# Designing a minibinder against a Bacillales monooxygenase

The target is a monooxygenase from Bacillales: MSAITINAILTAKPGKEDLLLKELQAVLEPSRAEAGCVQYVLHESMEKQGVFVFYEIWKDEEALKAHVEADHYKNYREKTADLVAERQVFRLRQI

The starting binder is: SEELADELIDDIAKKDKWFLIDYLLDIFPLSKEQLKRVIRVIDRMLENHKDRPQAQKELKRDKARAERRLR

The predicted pose of the binder on its target:
């Protein structure tokens, strides 16, 4: 089993940037506490207001499945559904 | 794996986690049979969430994505 690298890019709706950031920050510690979490880091774009990026590393697919089934993940998705204009998620392999 | 993807599809459908369809499509390699099942799950969720505009928008987009992967 190999580690899984995820980039999740979220663009806030106009006027929702601070609200979105608050919810993104709130999911960090619970996600980092998951046994399968290798890394879970939030970045903001230096050029585009309201664009945020999660950089995540999970031990394997079981860890990733556990993450998306967790209550803190469900809560984060529910609270941000109306704050996000665009969400893109990539599963990545280093080249 | 195919088995983990099946388990996630089952959980999404059983617990009505409409917001996870995009994640499933982005992250897991799905077989044609799994994609057909995902489309059926999306159709059920569209009925369950008629009063939720964001869910309607995302589920319709995800359905189109799944249909394109079937060719």

All structures and binding outcomes described here are computed predictions, not measurements.

## The surface around target R77 and R87

What happens when the first step makes the binder replacements F19->K/E58->Q?

Prediction: Binding is expected to diminish, so the starting design remains the template, the best design so far. F19 lay against target K74 and R77, where a lysine would plausibly be repelled, while E58 had no steady contact. The variant cannot be placed reliably on the target, so its contacts are unknown.

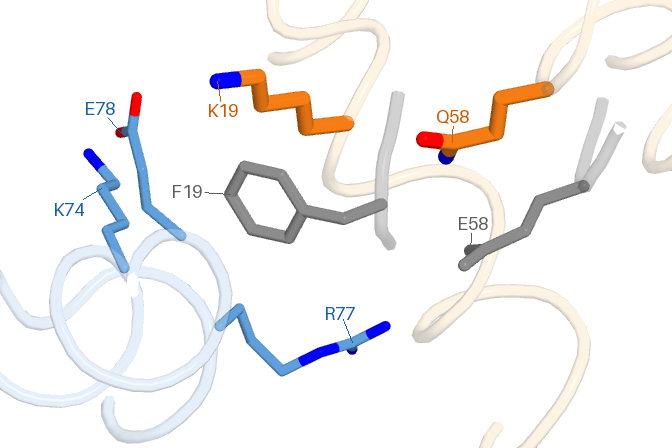
F19->K/E58->Q with target K74, R77 and E78, showing old side chains in gray, new ones in orange and target residues in blue. Here and below, any dashes link polar atoms that lie close in one sampled model; the text goes by what most predictions agree on, which may be fewer bonds.

How does the binder respond to E3->R/Y23->D?

Prediction: Predicted affinity increases greatly, and this becomes the template. Y23 rested on target L64 and V68; D23 instead forms salt bridges with target R77 and R87 and a hydrogen bond with Y73. Position 3, previously without a steady partner, now pairs with target E62. Both replacements supply complementary charge, so either may contribute.

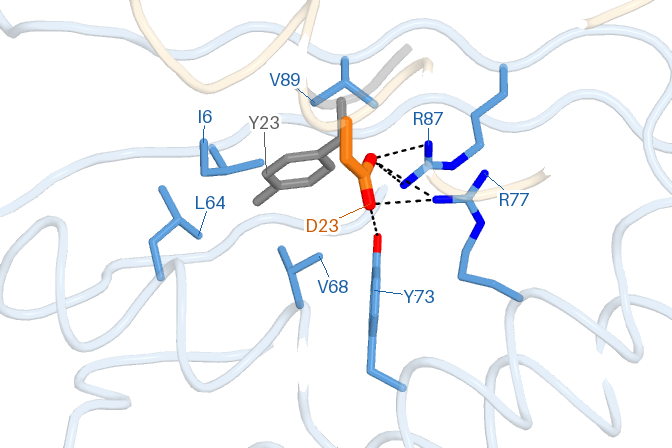
Y23->D among target L64, V68, Y73, R77 and R87.

What about E7->S/D22->E?

Prediction: This step is predicted to diminish binding sharply. Serine trades a salt bridge to target K65 for a hydrogen bond, while E22 keeps the bridges to target R77 and R87. The lost charge pair may matter, though the longer acid could also fit less comfortably.

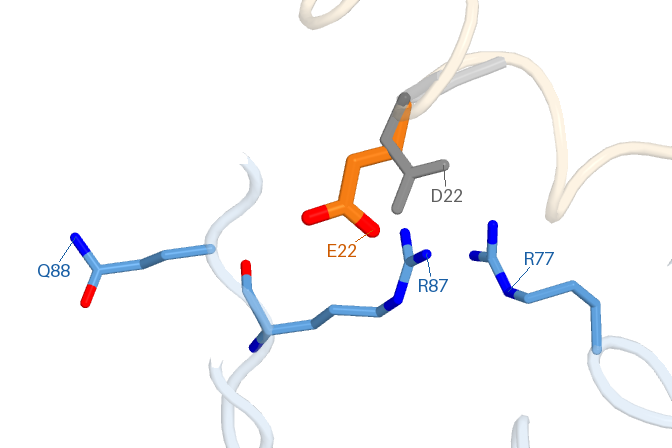
D22->E beside target R77, R87 and Q88.

Where does W18->H/D26->K lead?

Prediction: Modelled affinity decreases steeply. Histidine loses the tryptophan's contact with target A81. K26 still meets target V89 and adds a hydrogen bond to the R87 backbone, but brings positive charge toward a basic patch. Binder L20, R52 and Q54 also lose contacts, suggesting a wider disturbance.

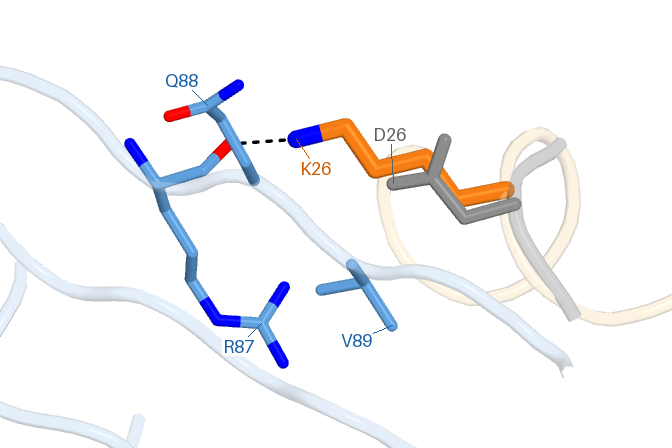
D26->K beside target R87, Q88 and V89.

## The target helices from E61 to D82

What follows from D11->S/K17->D?

Prediction: The pair is predicted to boost binding and is carried forward. D11 paired with target K74 but sat near the like charge of E69. Now S11 hydrogen-bonds to target E69, and D17 takes over the K74 salt bridge, where K17 only grazed target E78. Together they seem to relieve a repulsion while preserving an attraction.

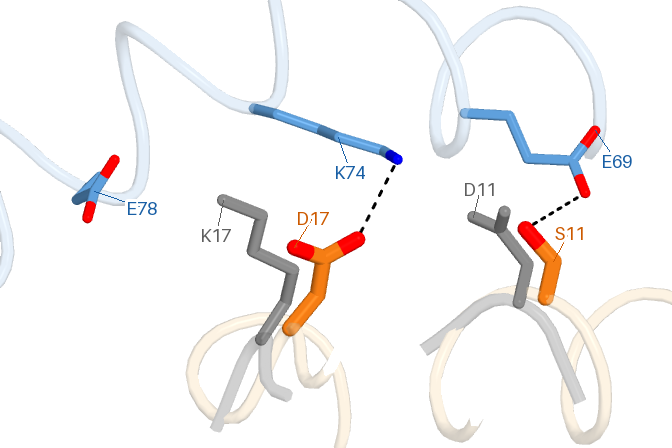
D11->S/K17->D with target E69, K74 and E78.

Does L4->V/Q54->V make a difference?

Prediction: Computed affinity is essentially unchanged, and the template stays. V4 reaches target E61, E62 and K65 as leucine did. V54 loses a hydrogen bond to the target A81 backbone but still lies against A81 and D82. The preserved packing may be sufficient at both sites.

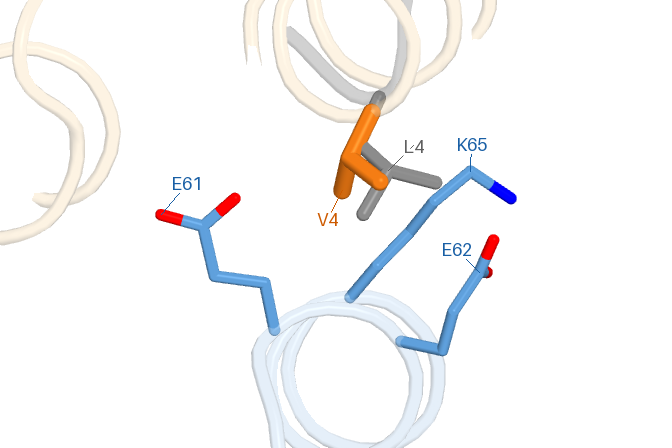
L4->V against target E61, E62 and K65.

How does L20->F/E58->V fare?

Prediction: A large decrease in affinity is predicted. L20 nestled among target V68, Y73, K74 and R77. Phenylalanine loses V68, and binder D22 loses both salt bridges, so the ring may displace its neighbours. Position 58 gives up only a glancing contact with target A81.

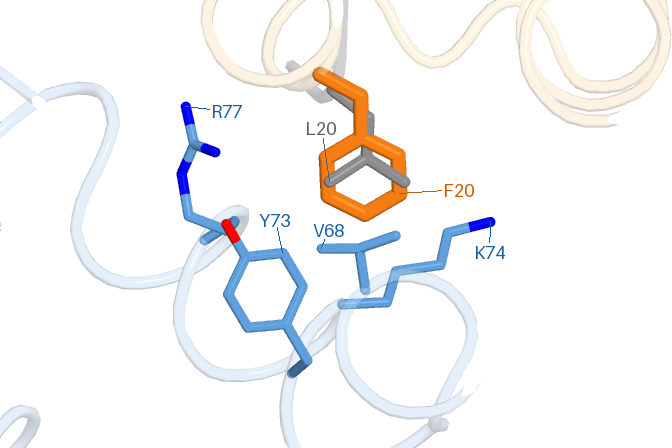
L20->F among target V68, Y73, K74 and R77.

And with a small side chain there, in L20->A/R52->K?

Prediction: Predicted affinity decreases. Alanine only brushes target V68, and neither residue at binder position 52 holds a steady contact. Alongside the previous step, this suggests that leucine's size suits the site, although neither step changes it alone.

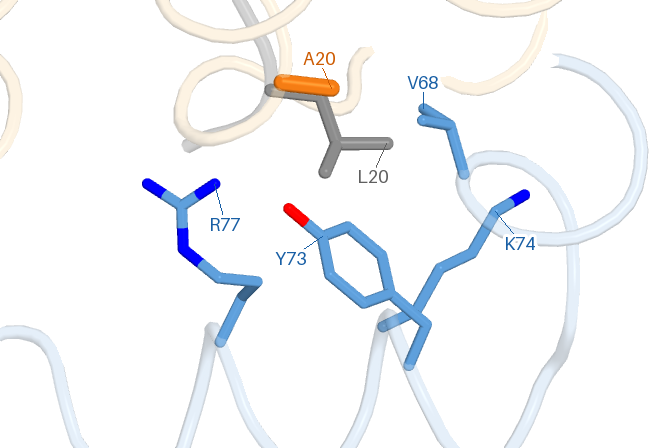
L20->A among target V68, Y73, K74 and R77.

What do the replacements L8->V/D17->E/D22->E/D26->I do together?

Prediction: They are predicted to diminish binding greatly. Positions 17, 22 and 26 keep their partners, but V8 retains only target K65, losing V68 and E69. Binder S11 and L20 also shed contacts. Valine's shorter reach is one plausible cause among the four changes.

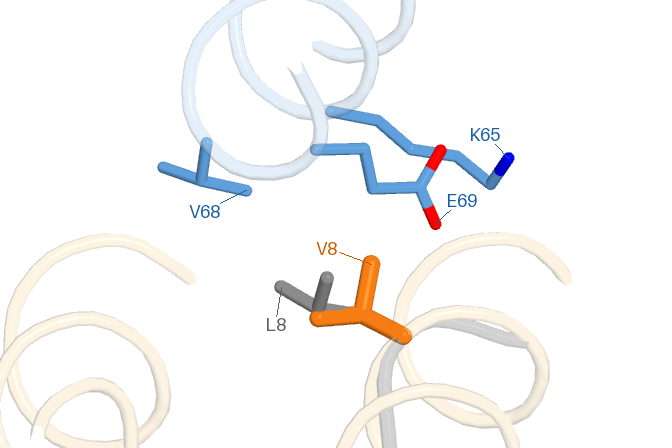
L8->V beside target K65, V68 and E69.

What is the effect of D17->W/F19->P?

Prediction: Expected affinity falls sharply. W17 touches target K74 but cannot form the salt bridge. P19 stays on target R77 while losing K74 and E78, and binder D22 loses its bridge to target R87. Both charge pairing and aromatic coverage seem to suffer.

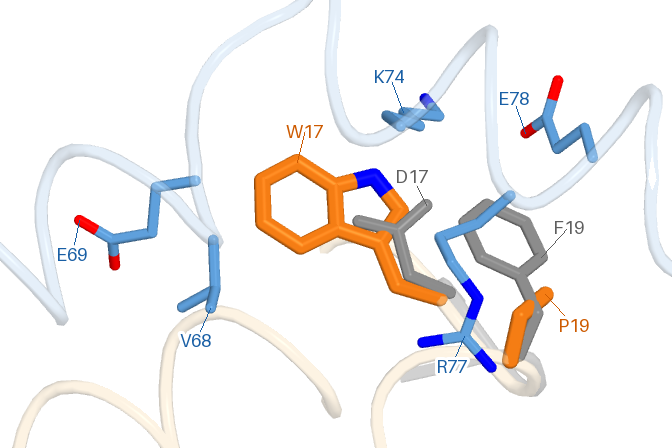
D17->W/F19->P with target K74, R77 and E78.

## The target strand at V89 and the neighbouring helices

Suppose the step is D26->E/I27->Y. What then?

Prediction: Modelled affinity decreases. Locally, contacts grow: E26 adds target F90 and a hydrogen bond to the R91 backbone, and Y27 adds target V68. However, binder L20 and D22 both lose interactions with target R77, which may outweigh those gains.

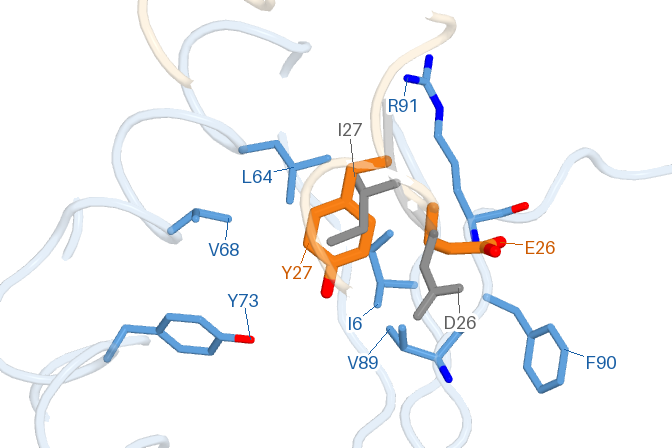
D26->E/I27->Y with target I6, L64, V68, V89, F90 and R91.

What comes of L8->Q/F19->W?

Prediction: Binding is predicted to diminish markedly. Polar Q8 keeps target E69 but leaves K65 and V68. W19 shifts from target K74 toward A81, and binder D17 loses K74 too. The grip along these target helices appears to loosen, through either replacement or both.

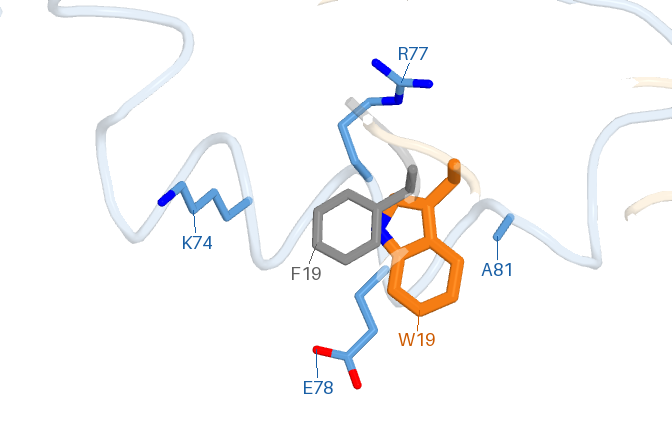
F19->W against target K74, R77, E78 and A81.

How does L4->F/E7->D/S11->A/D23->S compare with the template?

Prediction: Its computed affinity is far lower. F4 keeps leucine's partners, but D7 loses the salt bridge to target K65, and A11 the hydrogen bond to target E69. S23 hydrogen-bonds to target Y73 and R77 yet lacks the charge to pair with either arginine. These combined polar losses probably explain the result.

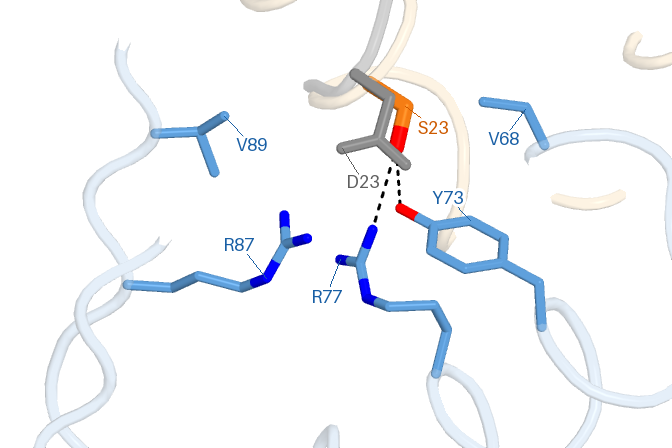
D23->S beside target Y73, R77 and R87.

## The target patch around E61, L64 and K65

Which way does L4->T/F28->I move the design?

Prediction: Predicted affinity decreases greatly. T4 keeps target K65 but loses E61 and E62, while I28 lacks the phenylalanine's hold on target L64 and K65. Binder P29 picks up target E61 and R91, apparently too little to compensate.

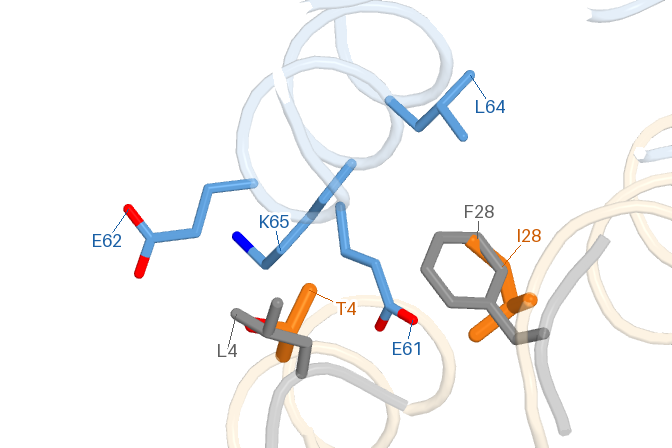
L4->T/F28->I with target E61, E62, L64 and K65.

What if the replacements are D26->Q/F28->N?

Prediction: These are expected to diminish binding. Q26 stays on target V89 and adds a hydrogen bond to its backbone, but N28 finds no steady partner. As with isoleucine, the smaller side chain may be unable to reach the surface that the ring covered.

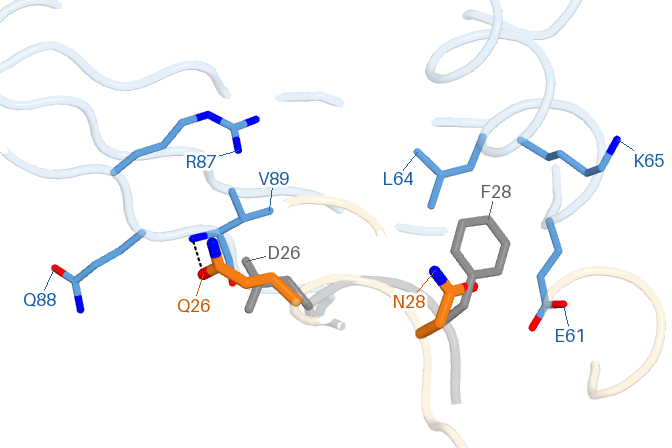
D26->Q/F28->N with target L64, K65 and V89.

What should we expect of R3->P/L4->G/L8->V/I27->W?

Prediction: A steep loss of affinity is computed. P3 forfeits the salt bridge to target E62, G4 scarcely reaches target K65, and V8 loses target E69. Proline and glycine may also unsettle the binder's first helix. W27 gains target H67, V68 and Y73 but loses V89, and its own effect cannot be separated.

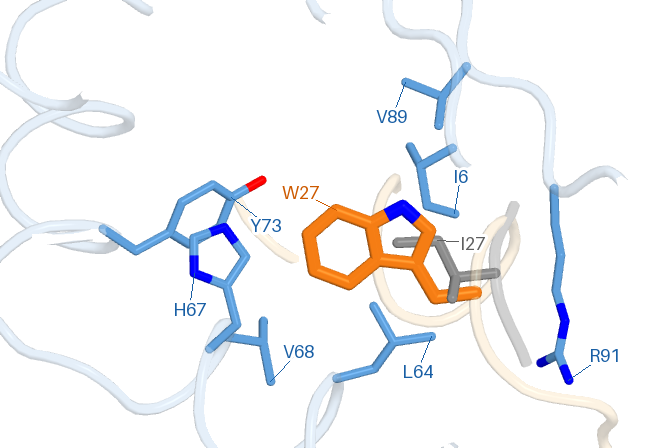
I27->W among target I6, L64, H67, V68, Y73 and V89.

How does I27->L/P29->E/I39->V/E58->M turn out?

Prediction: This step is predicted to boost binding and becomes the template. L27 keeps the contacts with target I6, L64 and V89 and the backbone hydrogen bond to R91. Binder E29 and V39 have no steady partners, and M58 only skims target R77 and A81. The contacts do not explain the gain.

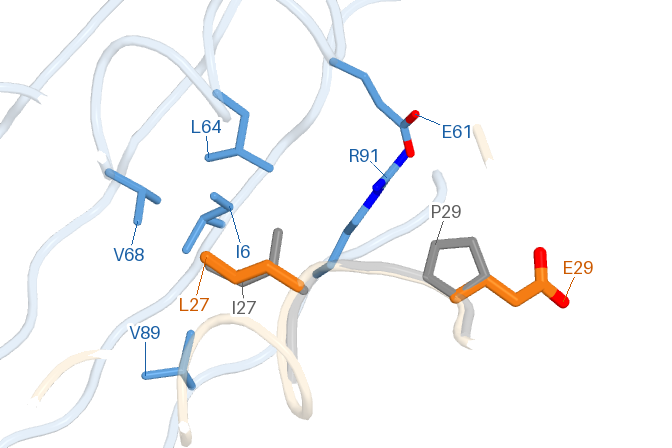
I27->L/P29->E with target I6, E61, L64, V89 and R91.

## The whole interface

The best design overall, with predicted affinity far above that of the start, is: SERLADELIDSIAKKDDWFLIDDLLDLFELSKEQLKRVVRVIDRMLENHKDRPQAQKMLKRDKARAERRLR

It carries E3->R/D11->S/K17->D/Y23->D/I27->L/P29->E/I39->V/E58->M.

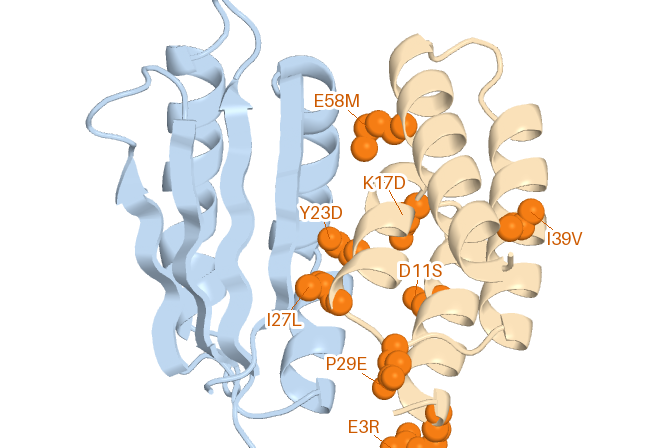
The final complex, with the target pale blue, the binder pale orange and side chains that differ from the start as orange spheres.

So what does this target want? The predictions favor matched charges: binder aspartates at 22 and 23 facing target R77 and R87, aspartate at 17 facing K74, glutamate at 7 facing K65, and arginine at 3 facing E62. Beside target E69, they favor a neutral hydrogen-bonding residue such as serine at binder position 11.

They also favor hydrophobic side chains of fitting size. Binder leucines at 8 and 20 meet target V68, leucine at 27 covers target I6, L64 and V89, and position 4 takes leucine or valine. Phenylalanines at 19 and 28 and tryptophan at 18 lie along the target helices.

The predictions disfavor designs that put lysine at binder position 19 or 26, shrink 8, 20 or 28, enlarge 20 or 27, or place proline and glycine in the first helix. Because every step combines replacements, these preferences for single positions remain inferences.